Researcher: The target is an IPT/TIG domain of human Plexin-B3: ARPYRLKPGHVLDVEGEGLNLGISKEEVRVHIGRGECLVKTLTRTHLYCEPPAHAPQPANGSGLPQFVVQMGNVQLALGPVQYEAE

The starting binder is a nanobody: EVQLVESGGGLVQPGGSLRLSCAASGFTFSSRSMSWVRQAPGKGLEWIGRIDSGGNTYYNPSLKSLVTISRDNSKNTLYLQMNSLRAEDTATYYCARNPGFFLPNHDDDLYGLDYWGQGTTVTVSS

Modelled complex:
């Protein structure tokens, strides 16, 4: 699968349904590899977060960093992220 | 069983307009993002655009001026309005369902589409 091509300076958009049921935005953590995508907005259908300015290290030491949404004890991996050239 | 059935294709003259429909069943249509994809004869797949559960639309930049995607959740139906059609718009048009949770790739959202209709053929010819 193709990685998500991240444009520096842009917030990221995660799409779904029921994203805010039973959880607040303060309880959701979003990671790109070892970096954090800072959650800005959480609605029923969208989560917006501000990614690190520069490509983070991957959590497992090789390859592209993975985009992971953590909601309590559950983690959802949404695929690799490729930062576009600076 | 998830089913997506496209309709409304046919022969149209250059400059004409056409509205395609996609009837959905077997899932909660109103909770899912839906995409349109086309394939011209002898060519690869081309993502046209997407509409999310809240009604927001996102389009392939090269097609944005030619198409409008809408949905009617009360009828479980996805629509594609096409205007000012040209011979190069001749293709089989598919509706497809996006994943329940995903990180949209606005340049190419073909990957991850989990159910596809059979397609409806549009021929633009004088």
């Amino acid at each position: 699968a193709r990685p998500y091509r991240l444009k520096p300076g842009h917030v990221l958009d995660v799409e779904g349904e029921g994203l805010n049921l039973g959880i607040s935005k303060e309880e959701v953590r979003v990671h790109i590899g070892r970096g954090e995508c800072l959650v800005k907005t959480l609605t029923r259908t969208h989560l917006y977060c501000e990614p690190p300015a520069h490509a983070p290290q991957p959590a497992n030491g090789s390859g592209l960093p993975q985009f992971v949404v953590q909601m309590g004890n559950v983690q959802l991996a949404l695929g690799p992220v490729q930062y576009e050239a600076e | 069983e998830v089913q997506l059935v496209e309709s409304g294709g046919g022969l149209v003259q250059p400059g004409g307009s056409l509205r395609l429909s996609c009837a959905a069943s077997g899932f909660t249509f109103s909770s899912r993002s839906m995409s349109w994809v086309r394939q011209a004869p002898g060519k690869g797949l081309e993502w046209i655009g997407r509409i999310d559960s809240g009604g927001n639309t996102y389009y392939n930049p090269s097609l944005k001026s030619l198409v409008t995607i809408s949905r009617d959740n009360s009828k479980n139906t996805l629509y594609l309005q096409m205007n000012s059609l040209r011979a190069e718009d001749t293709a089989t048009y598919y509706c497809a369902r996006n994943p329940g949770f995903f990180l949209p790739n606005h340049d190419d959202d073909l990957y991850g589409l989990d159910y596809w209709g059979q397609g409806t053929t549009v021929t633009v010819s004088s």

How does it sit?

Modeller: All structures and binding effects here are computed, not measured. Numbering runs sequentially along each chain, without an antibody scheme.

The binder surrounds target Glu15. Ser33 in CDR1 hydrogen-bonds to it, Arg50 in CDR2 forms a salt bridge, and Phe102 in CDR3 pairs with its backbone. Binder Ser31 and Ser53 meet target Glu17. Elsewhere, CDR3 covers target Tyr4, Leu19 and Phe67, and its Asp108 forms a salt bridge with target Arg2.

Researcher: Binder Ser33 bonds to target Glu15, while binder Tyr58 only grazes the site. Is S33R+Y58N expected to increase affinity?

Modeller: No, a large decrease is expected, and no reliable pose emerges. Arginine may be too bulky for serine's place, though either change could be responsible.

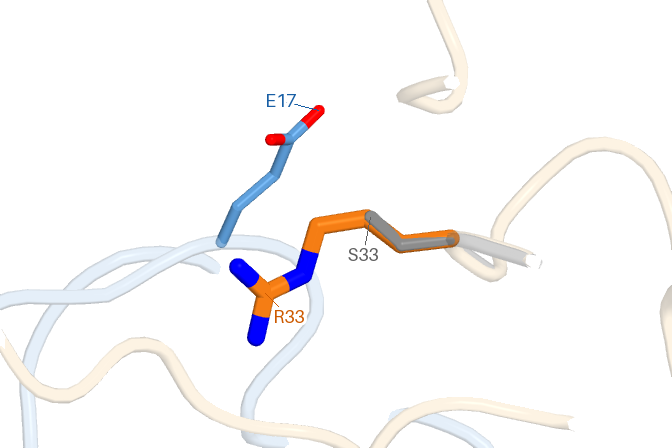
S33R near target Glu17, with the old binder laid onto the new pose, the old side chain gray, the new one orange and target residues blue. Each close-up shows one of several predicted models, with close polar atoms joined by dashes; the text counts only contacts that most of the models share.

Researcher: Binder Tyr111 rests against target Arg2. Can the Y111S variant out-bind the baseline?

Modeller: No, it is predicted to fall short. Its placement is uncertain, but losing the ring against Arg2 may matter in this version of the loop.

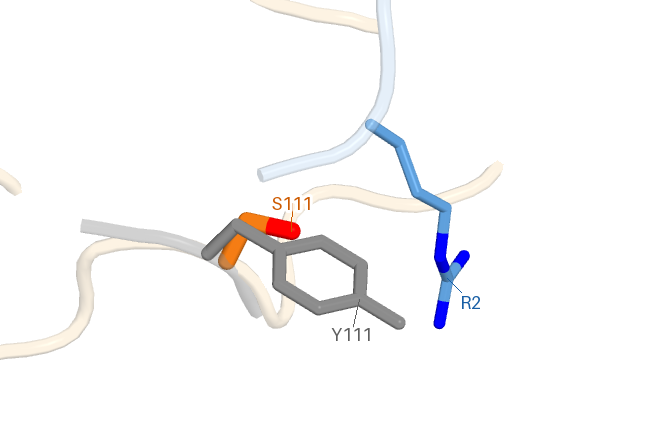
Y111S beside target Arg2.

Researcher: Binder Phe101 lies against target Gly16 and Leu19. True or false: the F101Y variant binds less tightly than the baseline.

Modeller: True, weaker binding is predicted. The change adds only a hydroxyl, and without a dependable pose the cause stays open.

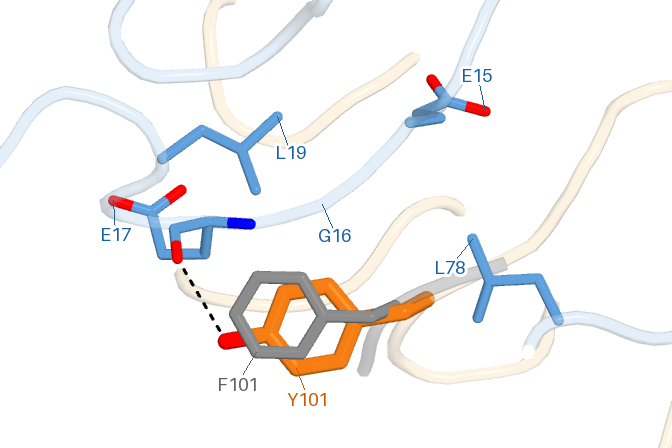
F101Y among target Gly16, Glu17 and Leu19.

Researcher: Binder Phe102 sits against target Glu15, and binder Tyr111 against target Arg2. Rate F102Y+Y111D as a modification to binding.

Modeller: Probably harmful, though the prediction leaves some doubt. There is no trustworthy structure to show whether the backbone pairing with Glu15 survives.

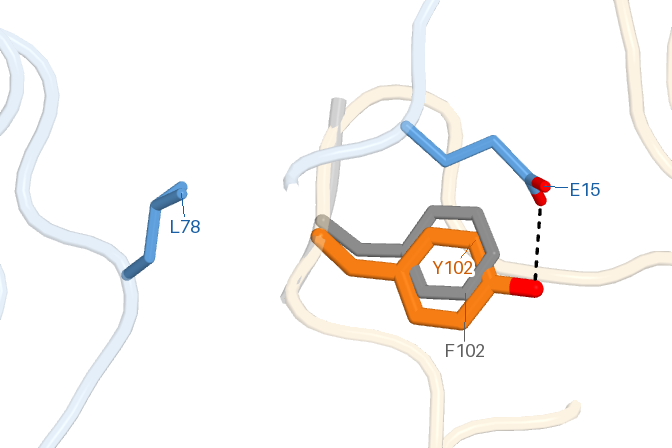
F102Y with target Glu15 and Leu78.

Researcher: F101Y+Y111S combines the changes at the rings touching target Leu19 and Arg2. Does it help, hurt or do nothing?

Modeller: It is predicted to help greatly, and becomes the baseline. Binder Tyr101 keeps target Gly16 and Leu19, reaches Leu76 and hydrogen-bonds to the Glu17 backbone. Binder Ser111 merely brushes target Ala1. Each change fares worse alone, so the gain belongs to the pair. Perhaps removing one ring lets CDR3 settle where the new hydroxyl finds a partner.

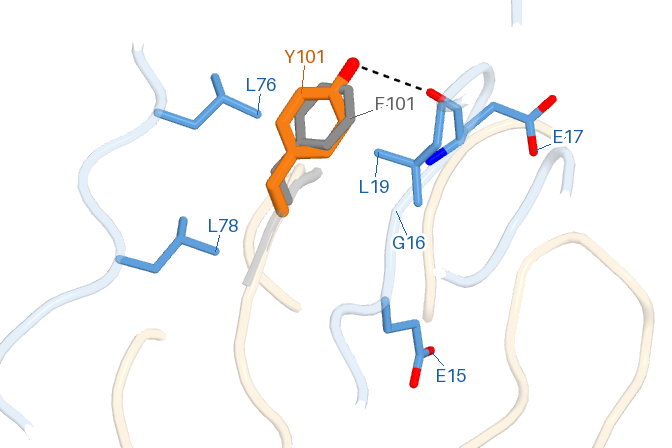
F101Y with target Gly16, Glu17, Leu19 and Leu76.

Researcher: Binder Asp52 bonds to target His46, close to the like-charged Glu15. Binder Asn105 skims target Arg2, Pro3 and Tyr4. Does D52Y+N105S make a better or worse binder?

Modeller: A much worse one, by prediction, with no settled pose. A large ring may not fit where aspartate meets His46, but that change isn't isolated.

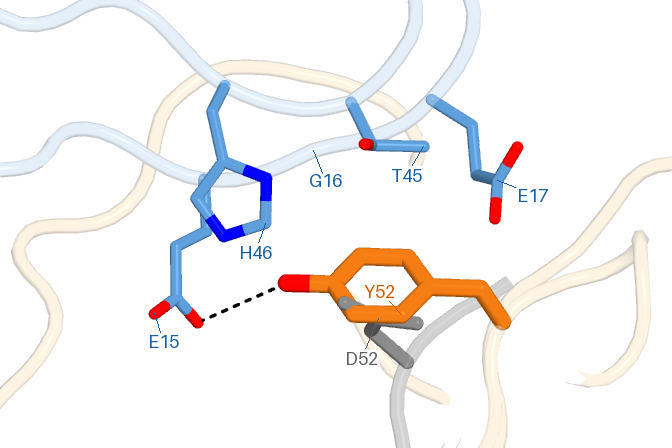
D52Y near target Glu15, Thr45 and His46.

Researcher: Binder Ser33 bonds to target Glu15, and binder Leu103 nestles against target Tyr4, Val14 and Phe67. Is S33N+L103E expected to raise affinity?

Modeller: No, a steep drop is expected. The pose is unresolved, but putting a charge on that hydrophobic patch is plausibly costly, and asparagine may crowd Glu15.

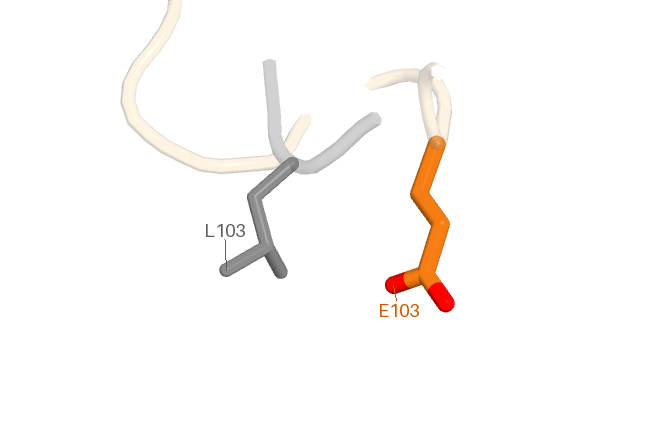
L103E, with the old binder laid onto the new pose and no target residue close enough to draw.

Researcher: Binder Ser31 touches target Glu17, while binder Asn105 makes little contact. Can S31D+N105S out-bind the baseline?

Modeller: No, its predicted binding falls far short, and it cannot be placed reliably. Repulsion between the new aspartate and Glu17 is one possible cause.

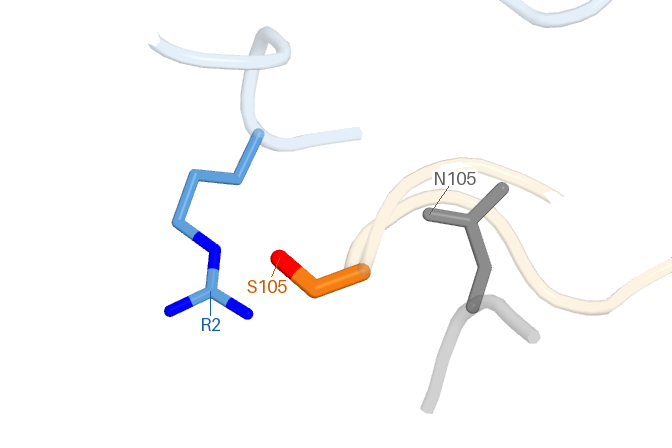
N105S near target Arg2, with the old binder laid onto the new pose.

Researcher: Binder Pro104 leans on target Glu15. True or false: the P104T variant binds less tightly than the baseline.

Modeller: False; it is predicted to bind more tightly, and is carried forward. Thr104 lies against target Asp13 and pairs with its backbone, possibly helped by the amide hydrogen that proline lacks. Binder His106 also bonds to Asp13, and binder Leu103 reaches target Leu12, although the salt bridge to target Arg2 goes.

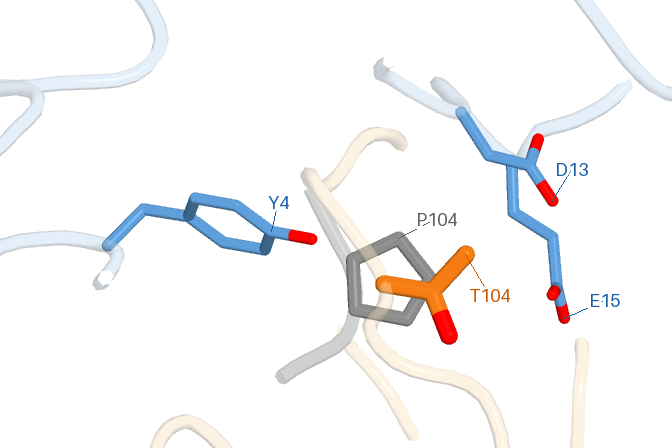
P104T with target Tyr4, Asp13 and Glu15.

Researcher: Binder Ser31 contacts target Glu17, and binder Asn105 grazes target Tyr4. How do you rate S31L+N105V?

Modeller: Probably harmful to predicted binding. Leu31 keeps the Glu17 contact, Val105 settles on Tyr4, and binder Thr104 adds bonds to target Asp13, while binder His106 loses its own. These mixed contacts don't clearly explain the result.

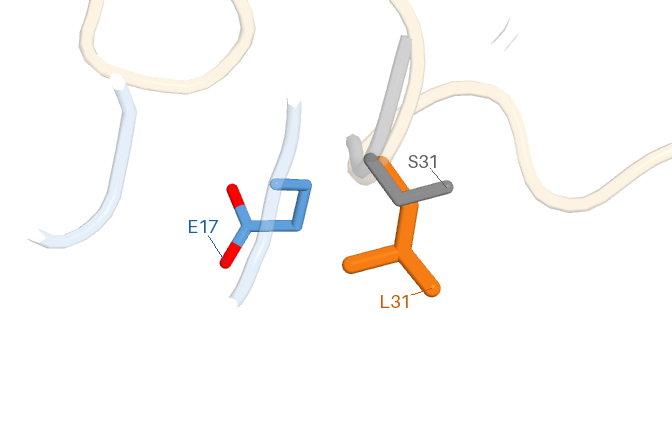
S31L beside target Glu17.

Researcher: Binder Tyr101 meets target Gly16, Glu17, Leu19 and Leu76, and binder His106 bonds to target Asp13. Rate Y101H+H106K: helps, hurts or neutral?

Modeller: It hurts modelled binding. His101 keeps both leucines but loses Gly16 and the bond to the Glu17 backbone, perhaps because it is shorter. Lys106 hardly reaches Asp13. Either loss could contribute.

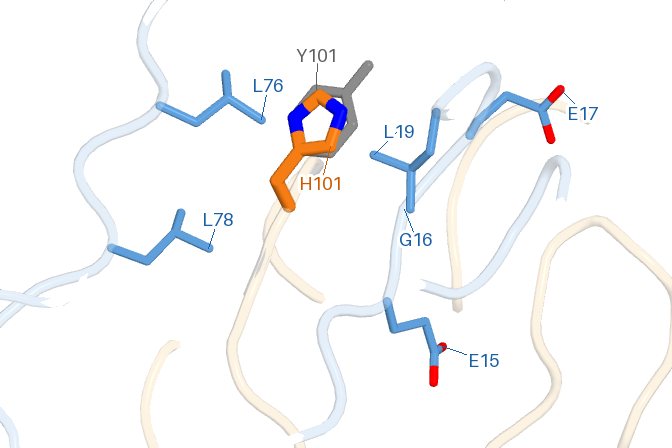
Y101H among target Glu17, Leu19 and Leu76.

Researcher: Binder Asp52 sits by target Glu15 and His46. Binder Gly54 skims target Arg44 and Thr45, and binder Asn105 skims target Tyr4. Is the binder better or worse with D52R+G54Q+N105E?

Modeller: Far worse, in the prediction. Arg52 forms a salt bridge with Glu15 and bonds to Thr45 and His46, while Gln54 meets Thr45 and Glu105 meets Tyr4. However, binder Ser31, Ser33 and Tyr58 lose their contacts with target Glu17, Glu15 and His46, respectively. The larger side chains may displace their neighbours.

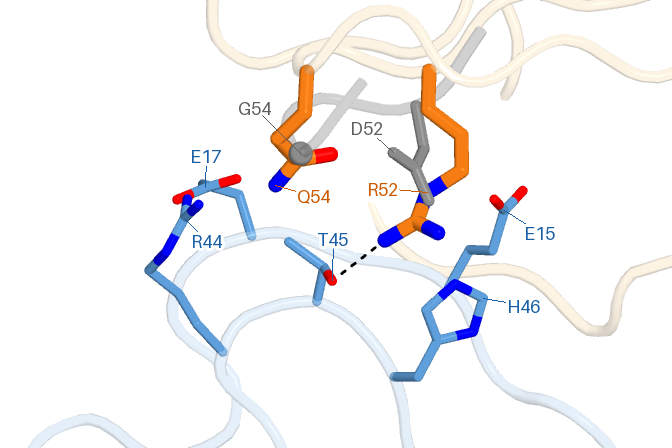
D52R+G54Q with target Glu15, Arg44, Thr45 and His46.

Researcher: Binder Gly100 brushes target Glu15 through Glu17, binder Thr104 pairs with target Asp13, and binder Asn105 grazes target Tyr4. Is G100E+T104P+N105S expected to increase affinity?

Modeller: Yes, a slight increase is expected, making this the baseline. Glu100 and Ser105 remain peripheral. The restored Pro104 touches Asp13 and Glu15 without the backbone bond, and binder His106 loses its Asp13 bond too. Binder Leu103 gains target Val14 and Leu78, so hydrophobic packing may compensate, though no single change can take the credit.

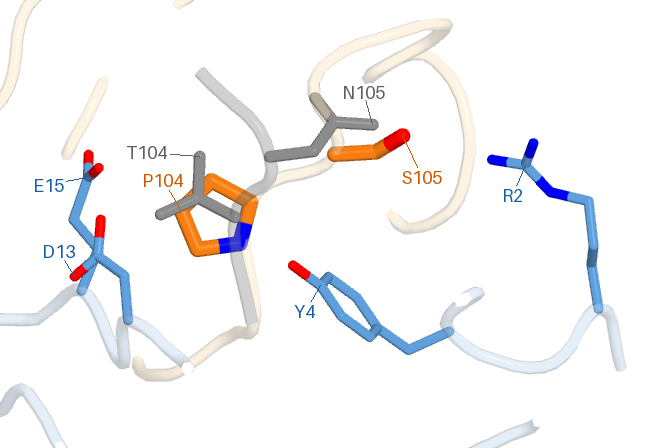
T104P+N105S with target Tyr4, Asp13 and Glu15.

Researcher: Binder Ser31 touches target Glu17, binder Ser53 hydrogen-bonds to it, and binder Asp108 now scarcely reaches target Arg2. Can S31R+S53I+D108N out-bind the baseline?

Modeller: No, it is predicted to fall far short. Arg31 stays against Glu17, and Asn108 makes a backbone hydrogen bond with Arg2. Ile53 contacts target Gly16, Glu17 and Thr45 but cannot supply serine's hydrogen bond. Binder Asp52 and Tyr58 both lose their bonds to target His46, suggesting that added bulk shifts CDR2.

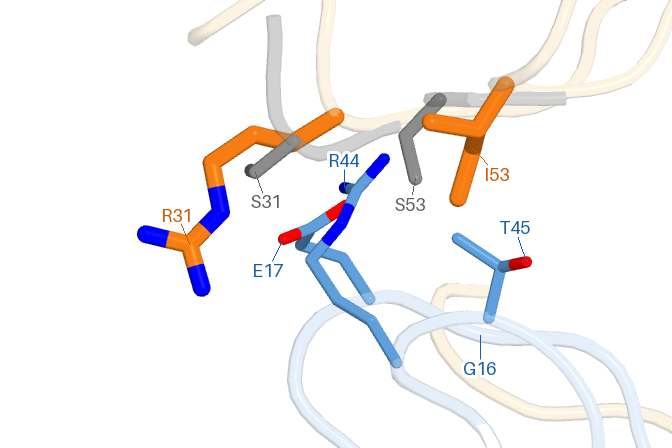
S31R+S53I near target Gly16, Glu17 and Thr45.

Researcher: S31H+S53N replaces those same serines beside target Glu17. True or false: this variant binds less tightly than the baseline.

Modeller: True, its computed binding is much weaker. His31 still touches Glu17, and Asn53 bonds to it and to the target's Gly16 backbone. But binder Arg50 stops packing against target Glu15, and binder Tyr58 loses its bond to target His46. Keeping the local bond seems insufficient when surrounding contacts loosen.

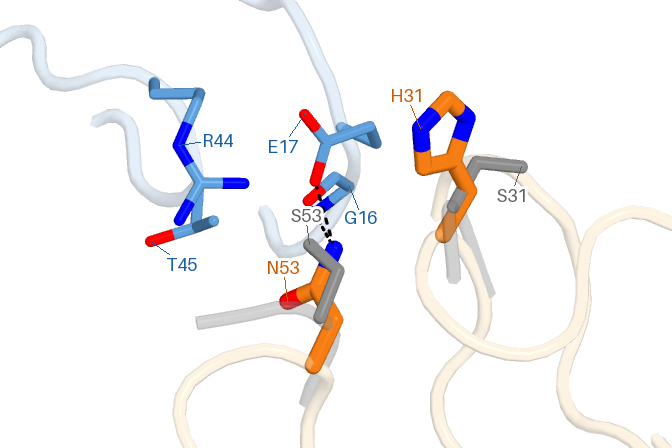
S31H+S53N with target Gly16 and Glu17.

Researcher: Binder Asp52 bonds to target His46 beside Glu15, and binder Ser53 to target Glu17. Rate D52R+S53N as a modification to binding.

Modeller: Very harmful, according to the prediction. Arg52 bonds to target Thr45 and His46, and Asn53 to Glu17. Again the Arg50 packing and Tyr58 bond disappear, along with binder Ser31's contact. Fit may matter more here than removing a like charge.

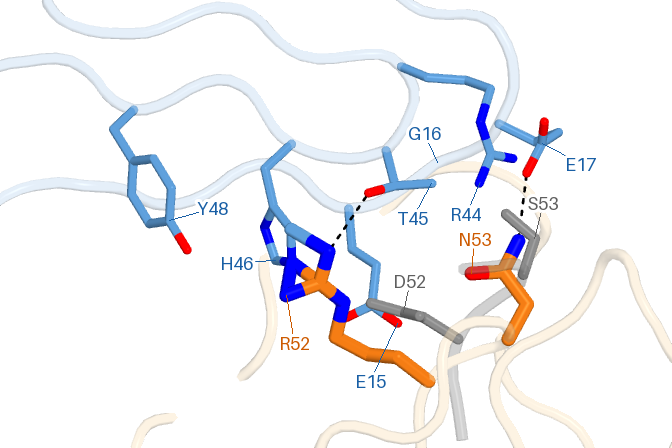
D52R+S53N with target Glu15, Glu17, Thr45 and His46.

Researcher: Which design comes out best overall?

Modeller: The one carrying G100E+F101Y+N105S+Y111S, with a confident interface and predicted binding far better than the start: EVQLVESGGGLVQPGGSLRLSCAASGFTFSSRSMSWVRQAPGKGLEWIGRIDSGGNTYYNPSLKSLVTISRDNSKNTLYLQMNSLRAEDTATYYCARNPEYFLPSHDDDLSGLDYWGQGTTVTVSS

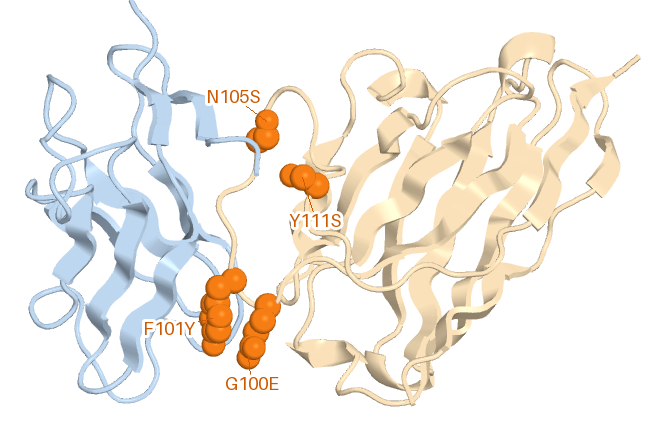
The final complex, with the target pale blue, the binder pale orange and side chains that differ from the start as orange spheres.

Researcher: What does this target want from a binder?

Modeller: The predictions favor a close polar fit around target Glu15, Glu17 and His46, supplied by small serines at binder positions 31, 33 and 53, plus Arg50, Asp52 and Tyr58. In CDR3, they favor Phe102 pairing with the Glu15 backbone and hydrophobic Leu103 against target Tyr4, Val14, Phe67 and Leu78. Binder Tyr101 suits the surface around target Leu19 and Leu76, but is favored only alongside Ser111. Position 104 takes proline or threonine, depending on its neighbours.

They disfavor variants that enlarge the binder's small CDR1 and CDR2 residues, put a charge at 103 or put histidine at 101, although those changes all come in combinations. Avoid adding a contact, even a salt bridge, at the expense of the network around Glu15 and His46.